Q: The site on this DUF7344 domain-containing protein, from Halorussus, mixes exposed hydrophobic side chains with acids and arginines. How does a minibinder cover the greasy parts without stranding the charges?

The target: MQNTTHSHTPTEQSLDTIFELVRNPRRRYAISVLSDRESPLSVSELAAAVARRTEDPDLDRPPATPDEVAGSLHHVHLPKMADANVVAYDAETGEVSLARADAVAPFVEAADDFQ

The starting binder: SSEEEEEEEEEVELAVETLRNQFKKLKAKAKSPEEEEIVTSGFNVFERSVDEYKEDKRKGVKGDDALTKDEFIRESMPDLYIAFKQVELLNAKQ

Folding the sequences together gives this model.
């Protein structure tokens, strides 16, 4: 019998946590980049890819530089995603890889379809 | 300018009320506890983000750590849209 719900999601990946993680475009793009490339990536490589995807002239401010994105990934986003076991982040080496992304993936796809 | 700040606050409040009404409509369409749980979680995250945005503005948080009005509104749309699509997918399986 196949379970077609998210009822077996680990506690660190509750629905509230999943919504919180995927609402932010930098986190969605980070998950997408990590899904598309061989892991691990450095924070610098990930930040450069994310910065390119979050450029939006309609937001009335300069686009974030890769260094600014790397800072927010290191201080805010990667810790959040690691606490939820979506990524594995080694802050000492600066290496990032996907961990358990299966429950999050449909939500990322839904958010990406909005655009 | 004080007028620009008032207009910004009004725009945010209108967007928030619009999204609240859409979540209410979506919750009314939920046919199962699973669908209701998804809508409730999306709504709770959205409401928490409203509180955080308003608190950040009250405190004068600046820079890359603070959302602009347009960024806040844009980031709030996924909460609703994700909930809608997940309910839609669950309904298709029934």
């Amino acid at each position: 019998m196949q379970n077609t719900t998210h009822s077996h999601t680990p506690t660190e990946q509750s629905l509230d946590t999943i919504f919180e993680l995927v609402r932010n475009p930098r986190r969605r793009y980070a998950i997408s980049v990590l899904s598309d490339r061989e892991s691990p990536l450095s924070v610098s490589e990930l930040a450069a890819a994310v910065a390119r995807r979050t450029e939006d002239p309609d937001l009335d401010r300069p686009p974030a530089t890769p260094d600014e994105v790397a800072g927010s990934l290191h201080h805010v986003h990667l810790p959040k995603m690691a606490d939820a076991n979506v990524v594995a982040y080694d802050a000492e080496t600066g290496e990032v890889s996907l961990a358990r992304a299966d429950a999050v993936a449909p939500f990322v796809e839904a958010a990406d379809d909005f655009q | 300018s004080s007028e620009e700040e008032e207009e910004e606050e009004e725009e945010v409040e209108l967007a928030v009320e619009t999204l609240r009404n859409q979540f209410k409509k979506l919750k009314a369409k939920a046919k199962s506890p699973e669908e209701e749980e998804i809508v409730t979680s999306g709504f709770n995250v959205f409401e928490r983000s409203v509180d955080e945005y308003k608190e950040d503005k009250r405190k004068g948080v600046k820079g890359d750590d603070a959302l602009t009005k347009d960024e806040f509104i844009r980031e709030s749309m996924p909460d609703l849209y994700i909930a809608f699509k997940q309910v839609e997918l669950l309904n298709a399986k029934q």

A: It begins by laying helix 2 across the target's L15, D16 and F19, while helix 3 runs from the target's R61 past R23 to F107 and F114. Every structure and binding effect discussed here is a computed prediction, not a measurement.

Q: I can only afford mutants predicted to bind better. Does the binder mutant D65E/Q86F qualify?

A: It qualifies; predicted binding goes up. In helix 3, Q86 hydrogen-bonds to the backbone of target P106 and leans on F107, whereas F86 packs against both. Loop position 65 has no steady contact either way. Better hydrophobic cover is the likely reason, though the mutations come together. This mutant becomes the parent.

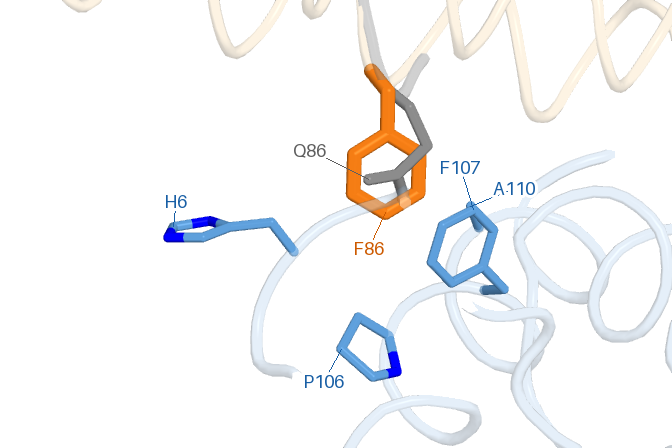
Q86F beside target P106 and F107, with the old side chain gray, the new one orange and target residues blue. Only one of the repeated predictions is pictured each time, with dashes for its possible hydrogen bonds; the text goes by what most predictions agree on, which may be fewer bonds.

Q: What is the predicted binding outcome of G42S/R48Y?

A: A large reduction. In the parent's helix 2, G42 grazes target F19 and R48 grazes target D16. The mutant has no reliable placement on the target. Serine may crowd a spot that glycine leaves open, but tyrosine could equally be responsible.

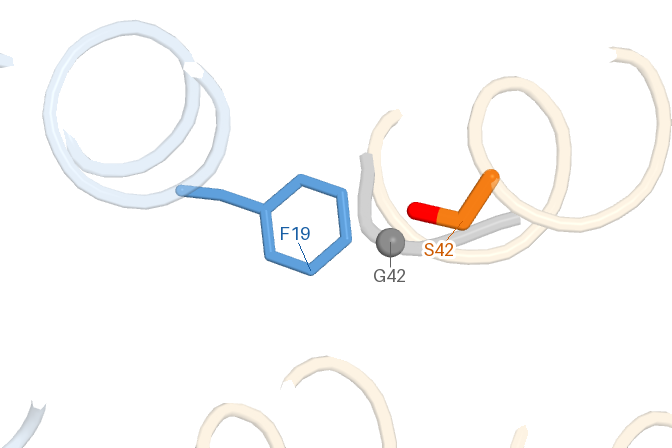
G42S beside target F19.

Q: Does S41G/E75L retain less predicted affinity than the parent?

A: Yes, far less, and no dependable pose emerges. Binder S41 sits against target L15, D16 and F19, hydrogen-bonding to D16. Binder E75 forms a salt bridge with target R23 and a hydrogen bond with N24. Both polar side chains go at once, and glycine may also loosen helix 2.

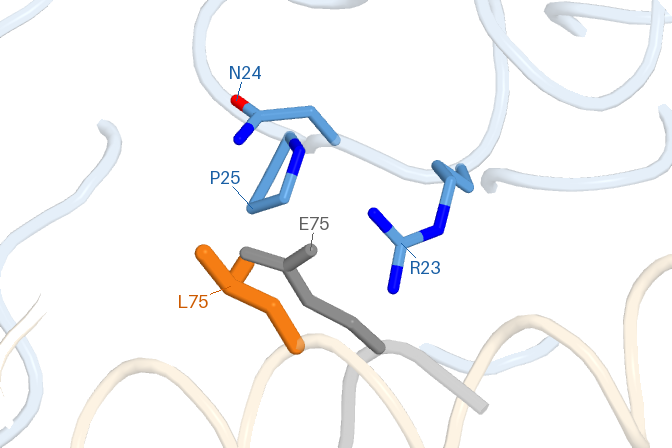
E75L beside target R23, N24 and P25.

Q: What does G42N/E75P do to predicted affinity?

A: Reduces it sharply, leaving the pose uncertain. Asparagine adds bulk near target F19. Proline removes the salt bridge to target R23 and, lacking a backbone NH, may distort helix 3. Either could be enough.

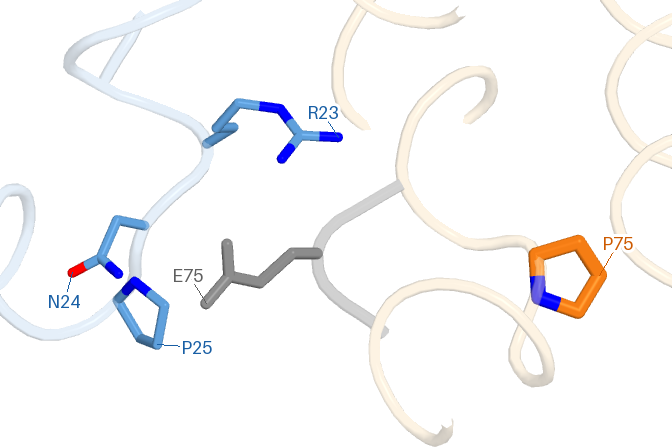
E75P, laid onto the parent's pose, beside target R23, N24 and P25.

Q: Does F86E earn a place in my budget?

A: It doesn't; predicted binding goes down. Glutamate still touches target F107 but loses P106. A carboxylate is costly to strip of water, and this nonpolar patch probably offers little in return.

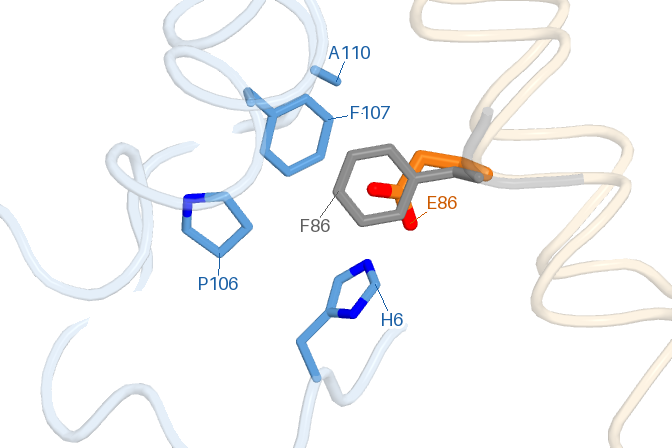
F86E beside target P106, F107 and A110.

Q: How does binding come out for N44Q/S76R?

A: A steep predicted fall, with no convincing pose. Binder N44 only brushes target D16, and S76 only brushes target R23. A new arginine might repel R23, but such light contacts don't settle the cause.

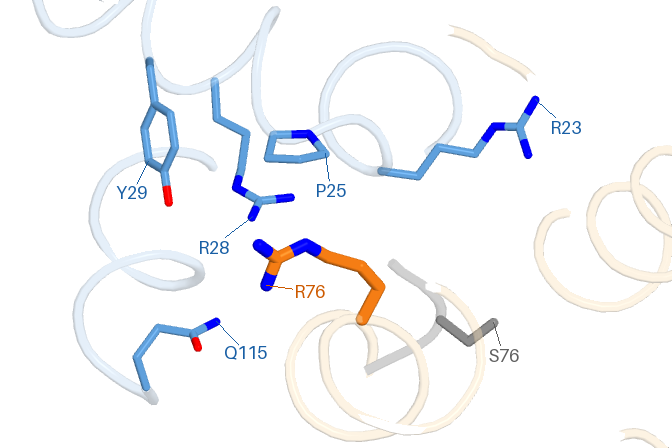
S76R beside target R23, R28 and Y29.

Q: Is E71F expected to hold less affinity than the parent?

A: Yes, much less. E71, in helix 3, forms a salt bridge with target R61. Phenylalanine rests on target R23 instead, the binder shifts, and its D64 and A66 also lose their links to R61. New salt bridges form elsewhere without making up the loss, suggesting that E71 helps hold this end in place.

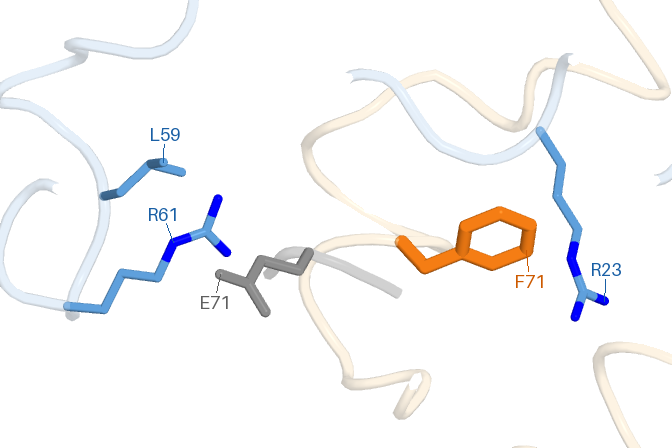
E71F beside target R23, L59 and R61.

Q: What happens to modelled affinity with P78W/A83Y?

A: It drops a long way. In helix 3, P78 rests on target R23, while tryptophan also reaches R28, A111 and F114 and hydrogen-bonds to the backbone of V22. Position 83 only skims target F19, before and after. Meanwhile binder D64 loses its salt bridge to target R61. The big rings may disturb the overall fit despite the added contact.

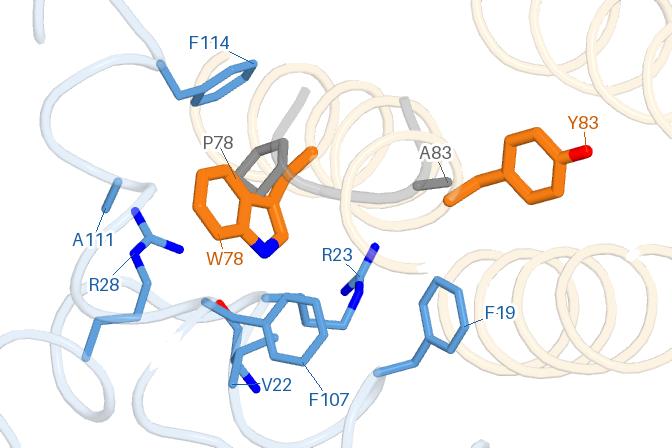
P78W and A83Y among target F19, V22, R23, R28, A111 and F114.

Q: Would I38F qualify as an improvement?

A: It wouldn't; predicted binding falls heavily, and the mutant finds no trustworthy pose. I38, in helix 2, packs against target F19. Phenylalanine is hydrophobic too, so its size or shape is the likelier problem.

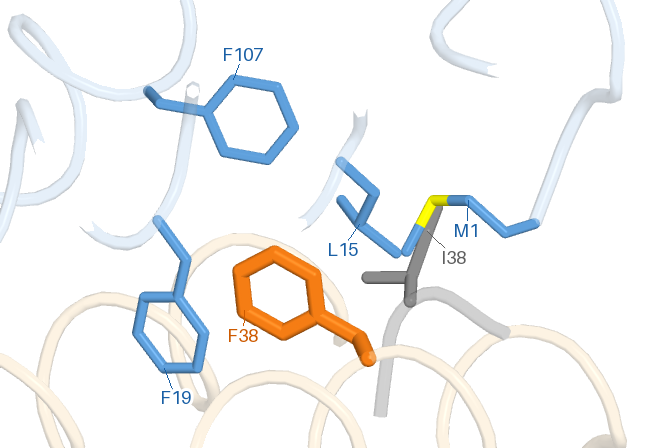
I38F beside target L15, F19 and F107.

Q: What is the computed outcome of L67M/E71L?

A: A large reduction, without a credible pose. Binder loop residue L67 hardly meets target R61, whereas E71 pairs with its charge. Losing that pairing fits the E71F result, although methionine may contribute.

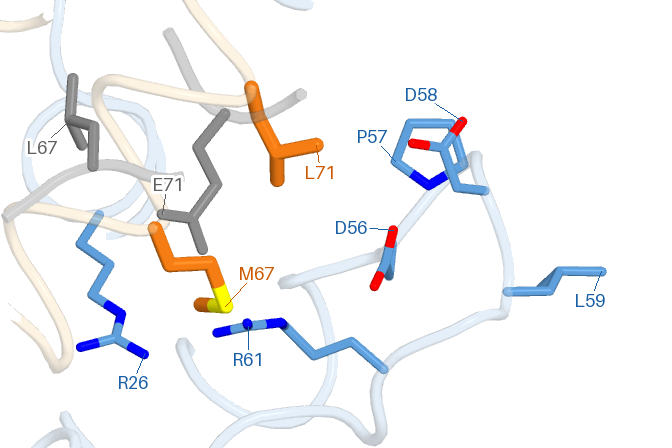
E71L and L67M near target D58, L59 and R61.

Q: Does S76T keep less predicted affinity than the parent?

A: Yes, far less, with no clear placement. Binder S76 makes only glancing contact with target R23, so the contacts don't explain it. This position may simply have no room for anything larger than serine.

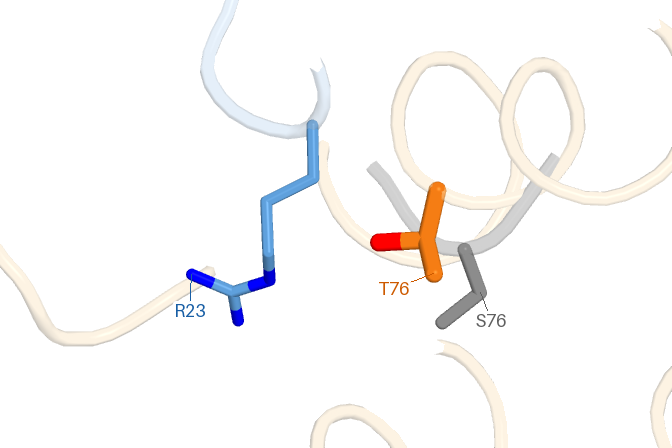
S76T beside target R23.

Q: What does F86Y do to expected affinity?

A: Reduces it. Tyrosine keeps the contact with target F107 but, like glutamate, loses P106. Its hydroxyl may keep the ring from settling on this nonpolar surface.

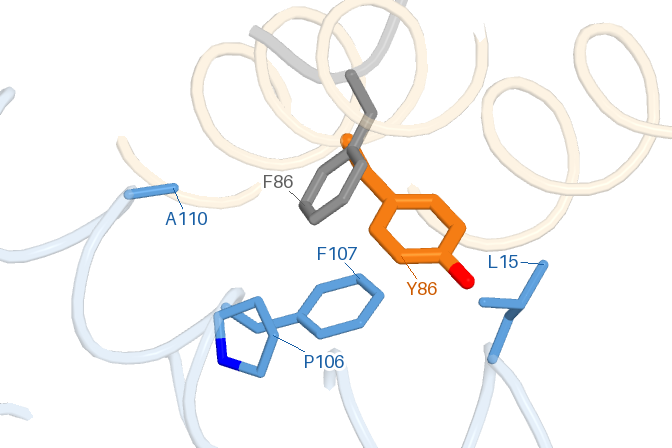
F86Y beside target P106, F107 and A110.

Q: Is E37Q/F86M worth paying for?

A: It isn't; predicted binding is about flat. In helix 2, Q37 has less contact with target L15 than E37 does. M86 covers both target P106 and F107, as phenylalanine does, which suggests that nonpolar cover matters more here than an aromatic ring. The parent stays.

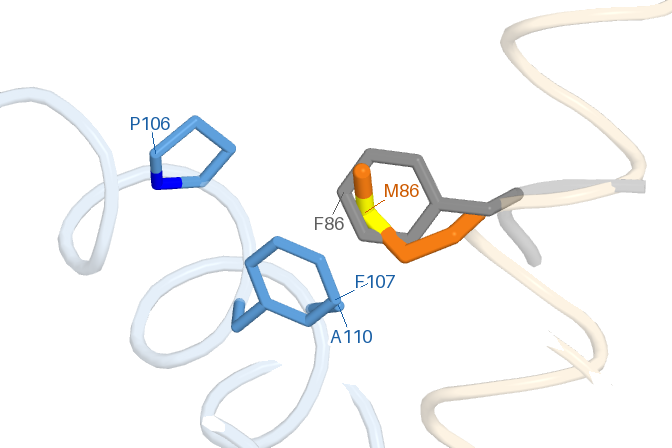
F86M beside target P106, F107 and A110.

Q: What binding outcome is predicted for D79L?

A: An improvement. In helix 3, D79 forms a salt bridge with target R23, and leucine packs against that arginine instead. Binder E52 takes over the charge pairing, and binder R48 gains a salt bridge to target E20, though D64 loses its bridge to target R61. Arginine has a greasy stem, so covering it while another acid meets the tip plausibly suits it better. This mutant is the new parent.

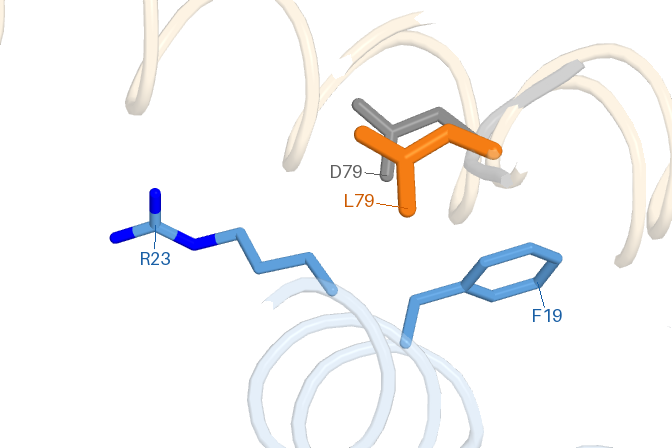
D79L beside target F19 and R23.

Q: Does E65S/E75D retain less modelled affinity than that parent?

A: No, it retains about the same. In this parent, binder E65 pairs with target R26 and hydrogen-bonds to S72 and H77, all of which serine gives up. Position 75 touches target P25 with either acid. Those exposed loop bonds may be worth little more than bonds to water. Neither mutation is kept.

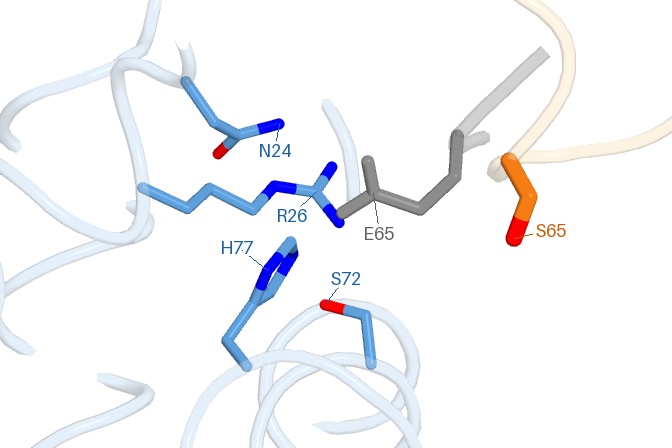
E65S beside target R26, S72 and H77.

Q: And what does S41Q/E71L do to affinity?

A: Lowers it, in the prediction. Binder Q41 packs on target L15 and F19 just as serine does. Binder L71 loses glutamate's salt bridge to target R61 and its contact with L59. That again points to position 71, without clearing the glutamine.

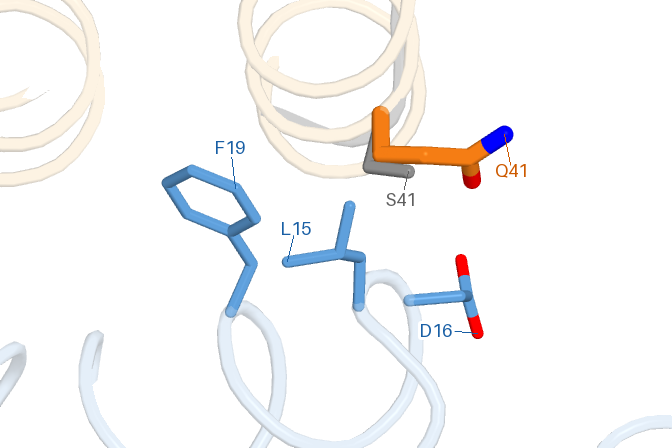
S41Q beside target L15, D16 and F19.

Q: Does D64L/P78L meet my budget rule?

A: It does; predicted binding rises. Binder loop residue D64 pairs with target R26 but lies against the like-charged E68. Leucine packs among target R26, A64, E68 and V69, keeping the backbone hydrogen bond to R61. In helix 3, L78 adds target A111 to the F114 contact that proline makes, and may fit where tryptophan is too bulky. Either mutation could supply the gain, and both go into the parent.

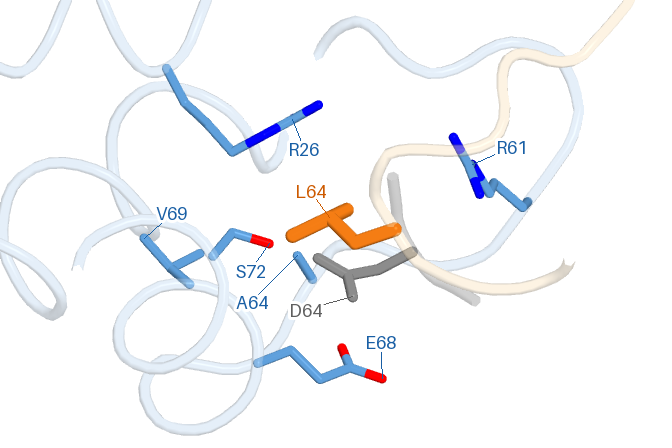
D64L among target R26, R61, A64, E68 and V69.

Q: What is the predicted result of R48V/E75W?

A: No meaningful shift. Binder V48 gives up arginine's salt bridges to target D16 and E20. Binder W75 trades a salt bridge with target R23 for packing across R23, N24 and P25. The added packing may offset the lost charge pairs, or neither may matter much. The parent is unchanged.

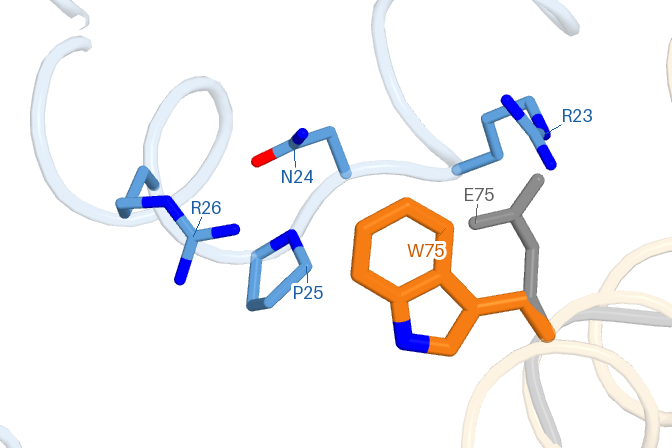
E75W beside target R23, N24 and P25.

Q: Does S41D/E75D hold less computed affinity than the parent?

A: Yes, far less, and its pose is unresolved. In the parent, S41 lies against target L15 and F19, and E75 pairs with target R23. E75D is tolerated alongside E65S in an earlier parent, so suspicion falls on D41, which would put a charge against hydrophobic residues and near target D16.

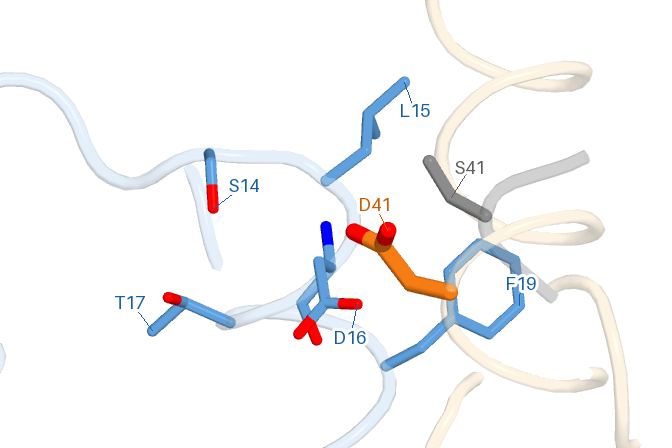
S41D, laid onto the parent's pose, beside target L15, D16 and F19.

Q: Which design comes out best overall?

A: The one carrying D64L/D65E/P78L/D79L/Q86F. It is predicted to bind far better than the start, with a confidently modelled interface.

Its sequence: SSEEEEEEEEEVELAVETLRNQFKKLKAKAKSPEEEEIVTSGFNVFERSVDEYKEDKRKGVKGLEALTKDEFIRESMLLLYIAFKFVELLNAKQ

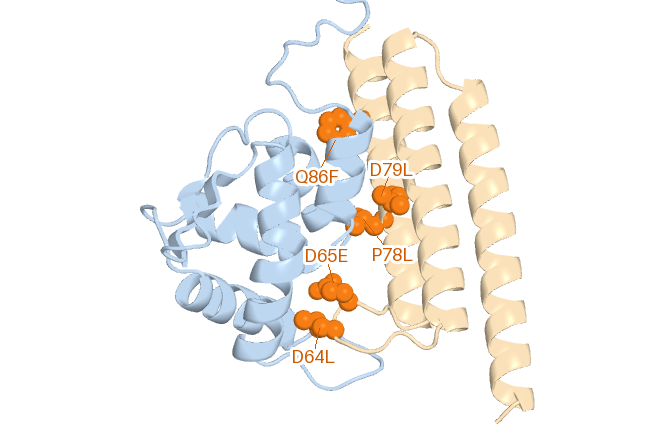
The final complex, with the target pale blue, the binder pale orange and side chains that differ from the start as orange spheres.

Q: So what does this target want from a binder?

A: The predictions favor a continuous nonpolar face of well-fitted side chains. Binder I38, V45, L79, I82 and A83 surround target F19, while M77, L78 and Y81 cover target F114. Position 86 does best with phenylalanine, or perhaps methionine, spanning target P106 and F107. Leucine suits position 79, against target R23, and appears to suit 64, by target V69.

Around that face, they favor keeping binder E71 opposite target R61, and an acid such as binder E52 within reach of target R23. The charges at binder positions 48, 65 and 75 look more negotiable.

They disfavor phenylalanine at 38, glutamate or tyrosine at 86, and threonine at 76. On the weaker evidence of paired mutations, it also seems safer to keep G42 and S41, especially avoiding an acid at 41, and to avoid proline at 75 and bulky rings at 78 and 83.